Tuning a minibinder against a ribonuclease P protein

The target is the protein component of ribonuclease P from Sphingobacteriaceae, or possibly one domain of it. Ribonuclease P is the enzyme that trims the 5′ ends of precursor tRNAs.

The target sequence is: MNTFHKEERLCSRKYLDLLFKNGSSFLLYPFRISYLFVPEAAAFPAQIVINVAKKRYKRAVDRNLLKRRTREVYRLHKQEFLYQHLAQPDRQLLLAVQFVGKQKYAFPFLEKKLCAALKKLTTSLEDVQGS

The starting design, a 79-residue helical minibinder, is: GPYPQRELDRLVDRHEDALLDFTHIQTPAPGTSEAERERYFREAERAYRGVGRLLALHPGDRRVRMVHRELRDALAAAQ

Backbone model:
Amino acid sequence: MNTFHKEERLCSRKYLDLLFKNGSSFLLYPFRISYLFVPEAAAFPAQIVINVAKKRYKRAVDRNLLKRRTREVYRLHKQEFLYQHLAQPDRQLLLAVQFVGKQKYAFPFLEKKLCAALKKLTTSLEDVQGS
Amino acid sequence: GPYPQRELDRLVDRHEDALLDFTHIQTPAPGTSEAERERYFREAERAYRGVGRLLALHPGDRRVRMVHRELRDALAAAQ
């Protein structure tokens, strides 16, 4: 079932600060991915925040459209491309997905690129988890 | 000495734009010439050195560290 529960949303100021202070990041256009494991036993293996760069999209309607499309891609693909690779119940992944693209890309492009970004993320997580 | 935060942010914005342009052309898209790709690569190299100088002056700034790392990784992946 492709759900997106409120506990999957990254809202904690403490965790956001920790993610952006201590987390790792990479850029796979049109997304910047930031991530960090925290010692948290939770019902979901990850929490996500999705942002759109204000300097490129000054209208709230455009930012909300891109956020909504990106969230829908994540909802549809998170189990296959992320959650099944997160095996440790005493750790939770903090994830930030920032759209930095130069255009209001349609859903199929965002789908292809976010899935690619999640694949790259899980490769990077395997390196961290194997350490 | 160190830049004020507003000036630092402006300088980092310019280097970040070079990063975004470089990574944008690496997305499979027909029509980008070899000369155009080489220009973006050179601009990314220049941005990497520029943000490296900012990192030396502002080693604790999270955004400077992030953009520096992202430029390094993008340039390495292109080789």
């Amino acid at each position: 079932m492709n759900t997106f529960h409120k506990e999957e949303r990254l809202c904690s100021r403490k965790y956001l600060d920790l993610l952006f202070k201590n987390g790792s990041s990479f850029l796979l256009y049109p997304f910047r991915i930031s991530y960090l494991f925290v010692p948290e036993a939770a019902a979901f293996p990850a929490q996500i925040v999705i942002n759109v760069a204000k300097k490129r999209y000054k209208r709230a309607v455009d930012r909300n459209l891109l956020k909504r499309r990106t969230r829908e891609v994540y909802r549809l693909h998170k189990q296959e491309f992320l959650y099944q690779h997160l095996a440790q119940p005493d750790r939770q992944l903090l994830l930030a997905v920032q759209f930095v693209g130069k255009q209001k890309y349609a859903f199929p492009f965002l789908e292809k690129k976010l899935c690619a970004a999640l694949k790259k993320l899980t490769t990077s997580l395997e390196d961290v988890q194997g350490s | 000495g160190p830049y004020p935060q507003r000036e630092l942010d402006r300088l980092v914005d310019r280097h970040e734009d070079a990063l975004l342009d470089f990574t944008h052309i690496q997305t499979p898209a027909p029509g980008t010439s070899e000369a155009e790709r080489e220009r973006y690569f050179r601009e990314a190299e220049r941005a990497y050195r520029g943000v490296g100088r900012l990192l030396a002056l502002h080693p604790g700034d999270r955004r400077v560290r992030m953009v520096h790392r992202e430029l390094r990784d993008a340039l390495a992946a292109a080789q």

The site on the target spans strands, loops and parts of helices. It offers hydrophobic and aromatic side chains, including L27, Y29, V100 and F109, along with the positively charged R32, K55, R56 and K102. The binder meets it with its first and third helices and the loop after the first. Every structure and outcome here is a computed prediction, and none has been measured. Each round alters the best design so far, called the baseline.

Round 1 makes E16->R and L20->Q in the binder's first helix. Together, the changes greatly decrease its predicted affinity. In the baseline, E16 forms salt bridges with the target's R32 and K55, while L20 rests against the target's L27 and V100. The variant reverses a charge and makes a hydrophobic contact polar, and either could be costly. It has no reliably predicted binding position, so its new contacts are unknown.

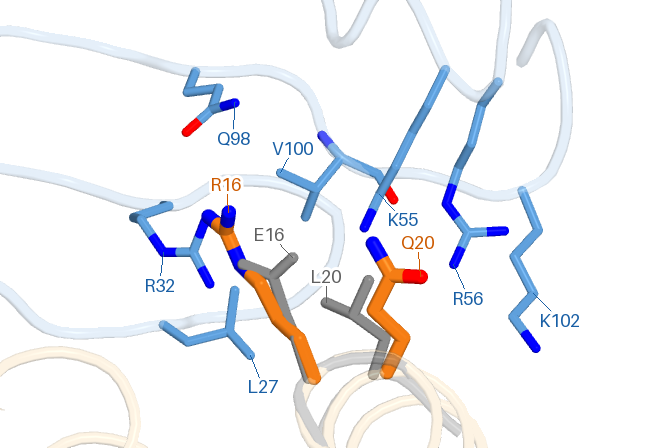
E16->R and L20->Q laid onto the baseline pose near the target's L27, R32, K55 and V100, with old side chains in gray, new ones in orange and target residues in blue. Each close-up shows one of several predicted models, with close polar atoms joined by dashes; the text follows the consensus of the predictions, so the two can differ.

Round 2 takes E16->R alone. The variant is predicted to be far less able to bind, and again cannot be placed with confidence. The charge reversal is therefore enough to do the damage, probably because arginine faces repulsion from the target's R32 and K55 where glutamate is attracted. The effect of L20->Q remains open.

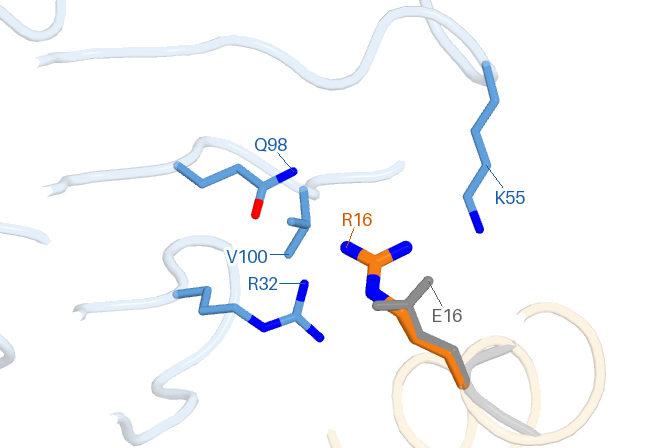
E16->R laid onto the baseline pose, with the target's R32, K55, Q98 and V100.

Round 3 tries D17->Q and D21->M, and modelled binding drops sharply. Both aspartates sit on the first helix, where D17 pairs with the target's K55 and R56, and D21 with its K102. Neutral side chains cannot form those salt bridges, which may explain the drop. No dependable pose emerges, and the two changes cannot be judged separately.

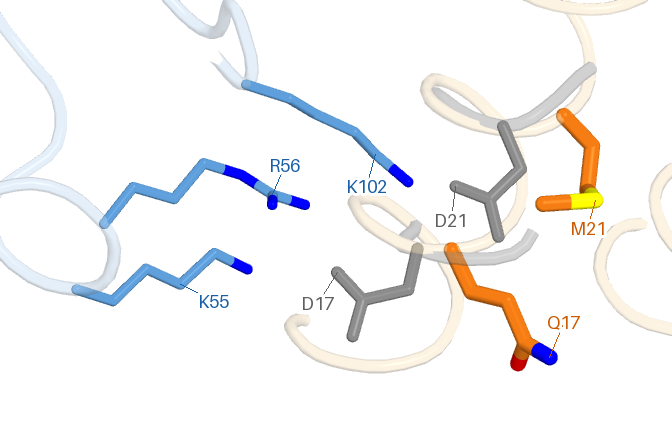
D17->Q and D21->M laid onto the baseline pose, with the target's K55, R56 and K102.

Round 4 evaluates H24->Y and E70->Q. This binder is expected to bind much more weakly than the baseline. H24, on the first helix, lies against the target's Y29. E70, on the third, hydrogen-bonds to the target's S25 and forms a salt bridge with its R32. Tyrosine adds bulk and glutamine removes a charge, but with no trustworthy structure for the pair, either could be responsible.

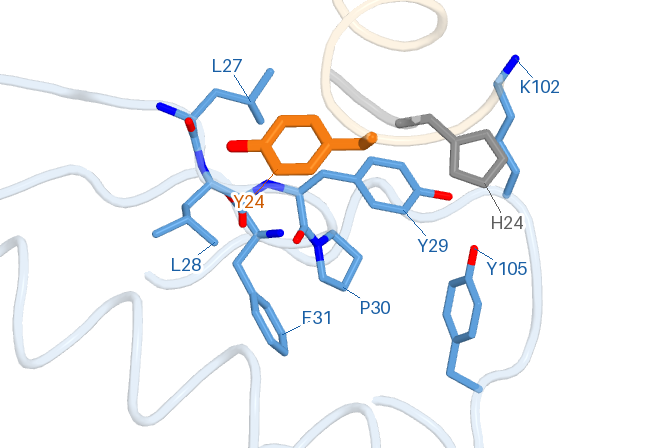
H24->Y laid onto the baseline pose, with target residues including Y29, K102 and Y105.

Round 5 turns to the binder's loop with T27->S. The change leaves predicted affinity about the same. Threonine leans on the target's F109, whereas serine, a methyl group smaller, only grazes the target's Y29 and K113. The contact with F109 seems to contribute little. With no gain, the starting design remains the baseline.

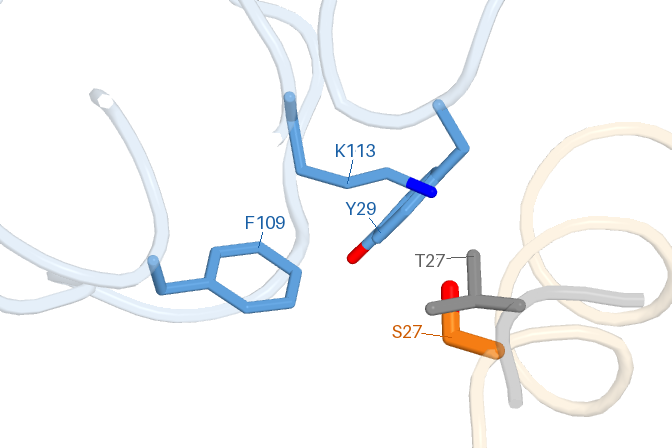
T27->S beside the target's Y29, F109 and K113.

Round 6 combines L20->E and D21->E. The variant is predicted to leave the binder far less able to bind. Its placement is uncertain, but the baseline suggests a reason: the binder's L20 covers the target's L27 and V100, a hydrophobic surface where a charge would be costly to bury. D21->E keeps the charge that pairs with the target's K102 and looks milder, though this round cannot clear it.

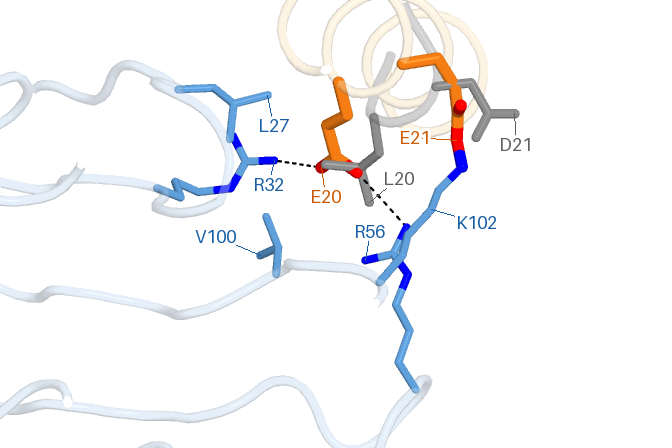
L20->E and D21->E, with target residues including L27, V100 and K102.

Round 7 tries E16->K with D21->E, and computed binding falls steeply. No convincing complex is found. Like arginine, lysine at binder position 16 brings a positive charge to a spot that pairs with the target's R32 and K55. That is the likelier cause, although lengthening the acid that faces the target's K102 may also matter.

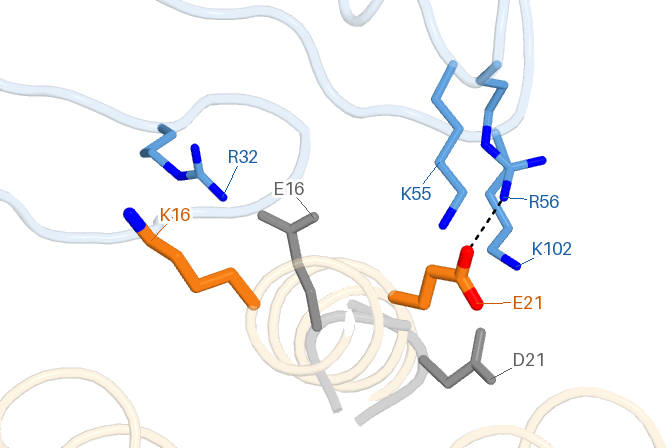
E16->K and D21->E, with the target's R32, K55, R56 and K102.

Round 8 evaluates H24->I and M66->L. The binder is predicted to bind far more weakly than the baseline. H24 presents a flat ring to the target's Y29, and M66, on the third helix, lies along the target's R32. The branched replacements may fit these surfaces poorly, but no reliable pose shows how, and neither change is isolated.

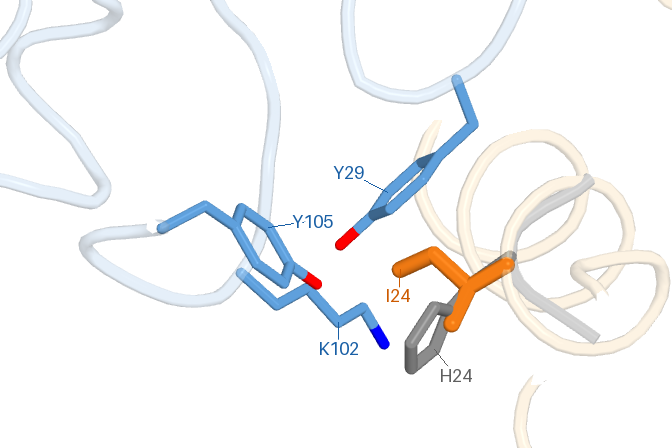
H24->I laid onto the baseline pose, with the target's Y29, K102 and Y105.

Round 9 pairs D21->K with T27->W. The changes decrease predicted affinity, though less severely than the earlier losses. Lysine replaces a salt bridge to the target's K102 with a like charge, and tryptophan puts a large ring where threonine meets the target's F109. Repulsion and crowding are both plausible, but the variant's position is too uncertain to tell.

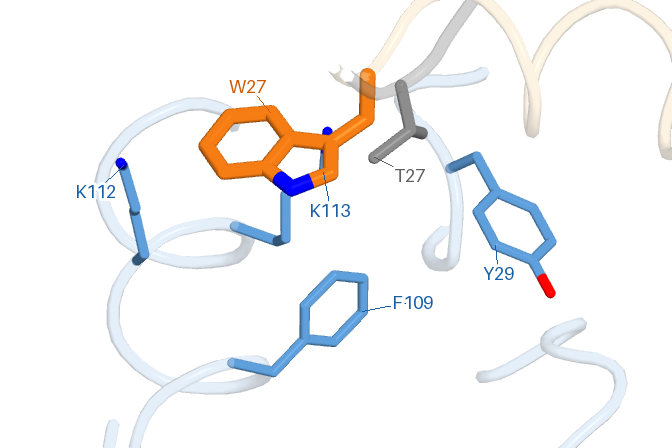
T27->W, with the target's Y29, F109, K112 and K113.

Round 10 pairs D21->S with E43->A. The variant is predicted to be better able to bind. Serine gives up the salt bridge to the target's K102 and only brushes that residue, while position 43, on the binder's second helix, has no steady target contact before or after. Elsewhere, the binder's R62 gains a hydrogen bond to the backbone of the target's F20. The binder also loses D17's salt bridge to target K55, T23's contact with target L27 and E70's hydrogen bond to target S25.

These shifts suggest that the binder settles a little differently, but they do not clearly explain the gain, and neither change can take the credit alone. Both are carried forward into the new baseline.

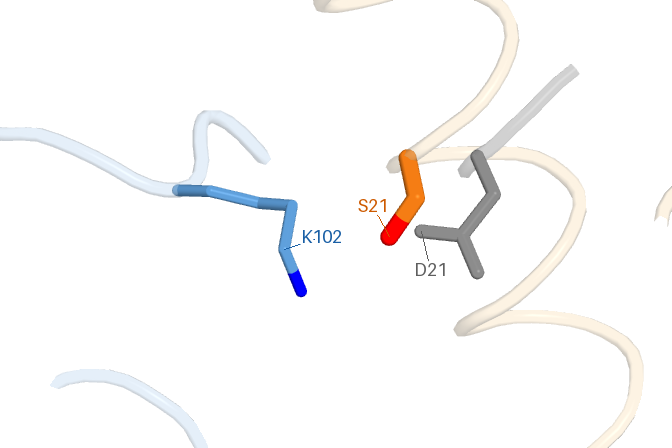
D21->S beside the target's K102.

Round 11 tries E70->W, and modelled binding drops a long way. In the new baseline, E70 touches the target's L27 and keeps its salt bridge to the target's R32. Tryptophan is neutral and much larger, so the lost charge, the added bulk or both could explain why no settled pose appears.

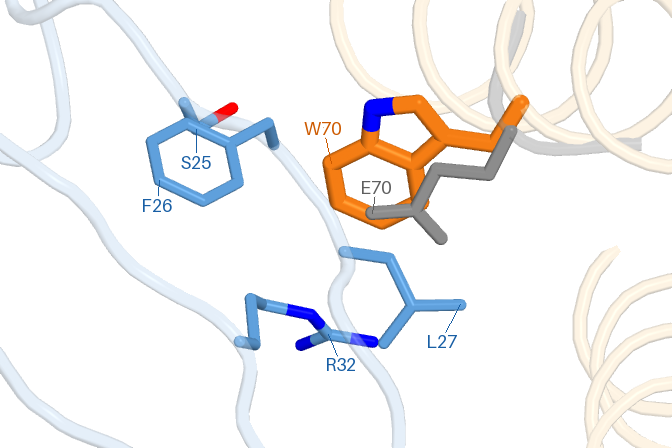
E70->W, with the target's S25, F26, L27 and R32.

Round 12 evaluates T27->S with A77->E. This binder is expected to bind about as strongly as the baseline. The loop residue trades contact with the target's F109 for its Y29, and the binder's S21 gains a hydrogen bond to the target's K102. Position 77, on the third helix, makes no lasting contact in either form. Serine again seems tolerated in the loop, but neither change is kept.

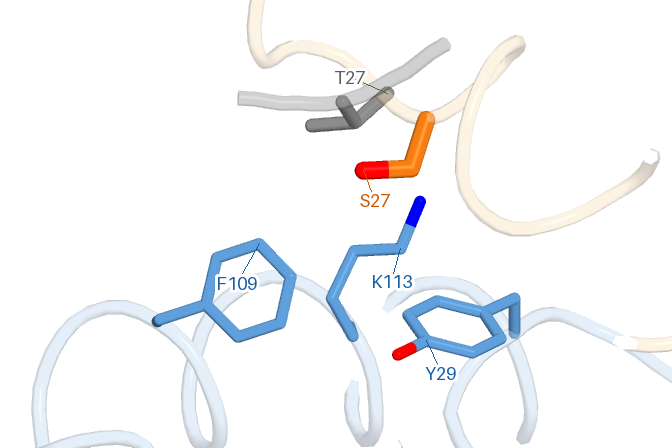
T27->S, with the target's Y29, F109 and K113.

Round 13 makes R62->T and E70->L on the third helix. The changes greatly decrease predicted affinity. In the baseline, R62 hydrogen-bonds to the backbone of the target's F20 and K21, which threonine is probably too short to reach. Leucine might preserve E70's contact with the target's L27, but cannot form its salt bridge to R32. The variant has no dependable pose, and either loss could matter.

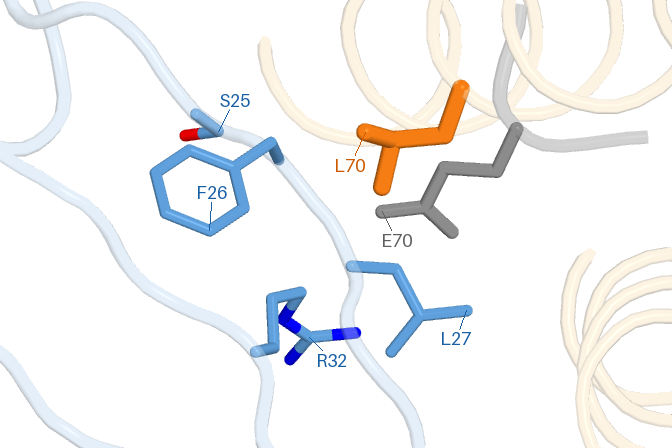
E70->L, with the target's S25, F26, L27 and R32.

Round 14 makes T23->L on the first helix. The variant is predicted to be far better able to bind. Threonine touches the target's Y29, whereas leucine reaches both Y29 and L27. A larger, fully nonpolar side chain probably covers this hydrophobic patch more completely. Nearby, the binder's S21 gains a hydrogen bond to the target's K102, and its H24 loses one to the target's Y29. The same S21 bond appears in round 12 without a gain, which points to leucine's packing as the likelier reason. T23->L joins the baseline.

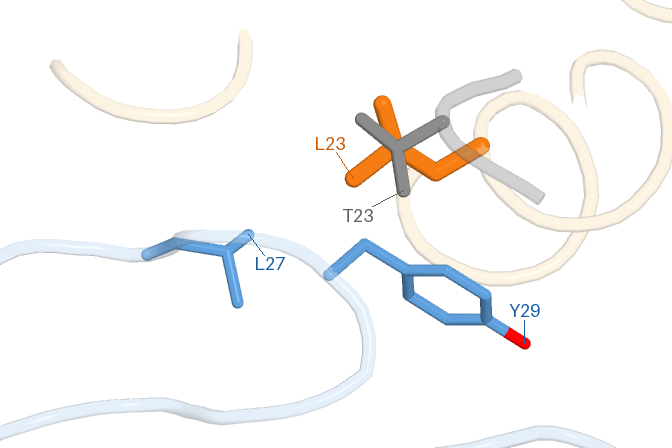
T23->L beside the target's L27 and Y29.

Round 15 tries E70->H, and computed binding falls sharply. Histidine sits against the target's F26 and L27, but the salt bridge to the target's R32 is gone, and the binder's E16 also loses its pairing with the target's K55. Glutamine, tryptophan, leucine and histidine at binder position 70 all appear in much poorer designs, tryptophan and histidine as single changes. Their shared lack of a negative charge suggests that packing cannot substitute for the salt bridge.

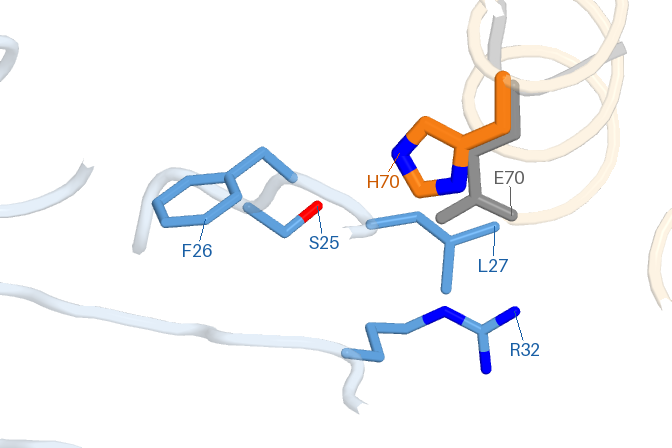
E70->H, with the target's S25, F26, L27 and R32.

Round 16 evaluates L19->T on the first helix. This binder is predicted to bind much more weakly than the baseline. L19 rests on the target's L27, and the smaller, more polar threonine probably covers it poorly, though the variant cannot be placed reliably. This mirrors round 14: at both binder positions beside the target's L27, the predictions strongly prefer leucine to threonine.

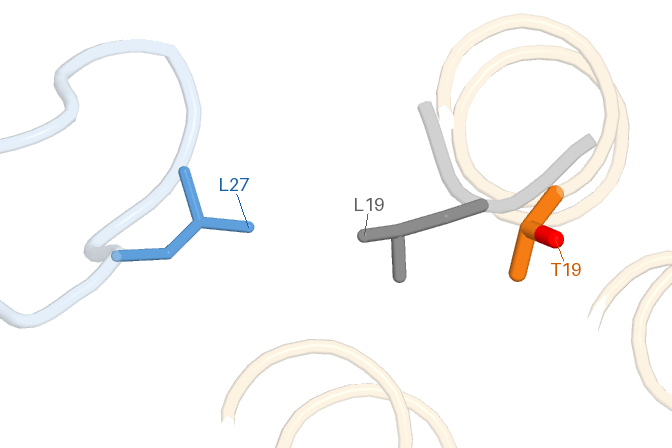
L19->T laid onto the baseline pose, with the target's L27.

Round 17 makes E16->K alone. The change greatly decreases predicted affinity and leaves no credible pose. In this baseline, E16 forms salt bridges with the target's R32, K55 and R56, so lysine would face a cluster of like charges. The result agrees with every earlier positive substitution here, even with leucine now at binder position 23.

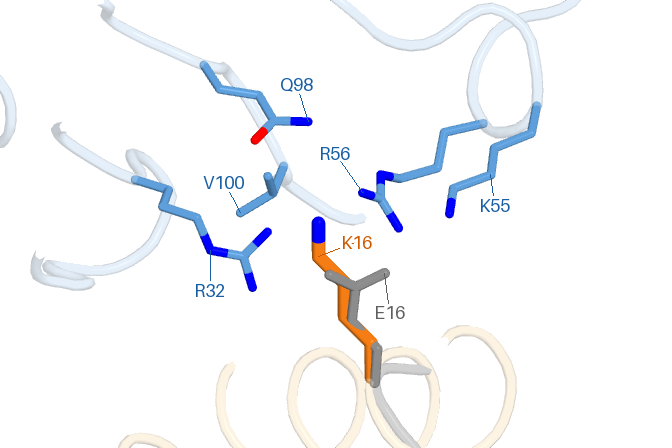
E16->K laid onto the baseline pose, with target residues including R32, K55 and R56.

Round 18 makes M66->R. The variant is predicted to be about as able to bind as the baseline. Arginine lies against the target's R32 as methionine does, now with like charges close together, and the binder's E16 loses its salt bridge to the target's K55. The contacts do not explain why this costs so little, although the preserved packing may help. The change is not kept.

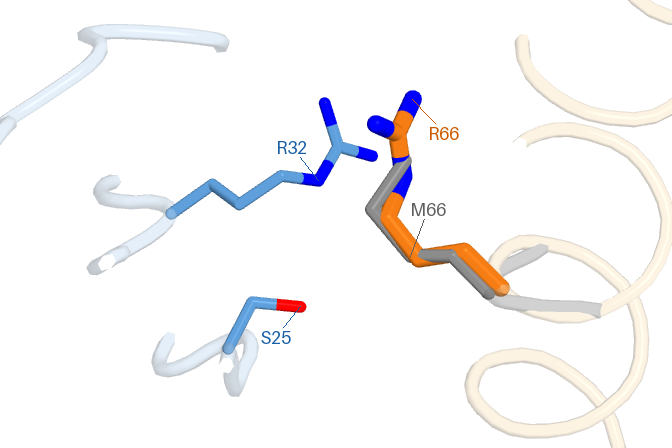
M66->R beside the target's S25 and R32.

The best design overall is the one from round 14, carrying D21->S, T23->L and E43->A. It is predicted to bind far better than the start, and its interface is modelled with confidence.

Its sequence is: GPYPQRELDRLVDRHEDALLSFLHIQTPAPGTSEAERERYFRAAERAYRGVGRLLALHPGDRRVRMVHRELRDALAAAQ

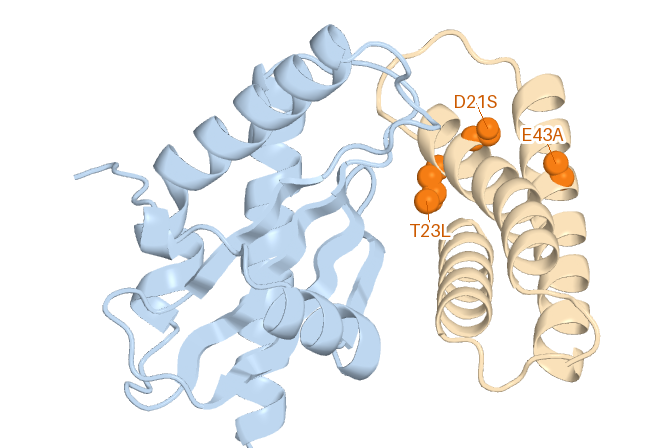
The whole final complex, with the target in pale blue, the binder in pale orange and the side chains that differ from the start as orange spheres.

Against this target, the predictions favor a hydrophobic stripe on the binder's first helix, supported by well-placed acids. Leucines at binder positions 19, 20 and 23 cover the target's L27, Y29 and V100, with the clearest evidence at 19 and 23. Glutamate at binder position 16 engages the target's R32, K55 and R56, and glutamate at 70 also pairs with R32. The binder's H24, which in the final design meets the target's Y29 and Y105, and its R62, which bonds to the target's backbone, look worth keeping, though both are only ever changed alongside other residues.

The predictions allow more freedom elsewhere on the binder. Position 21 can trade its salt bridge for a serine, at least together with E43->A, while 27 accepts serine and 66 accepts arginine. What they disfavor is a positive charge at 16, the loss of the acid at 70, and small or polar side chains in the leucine stripe.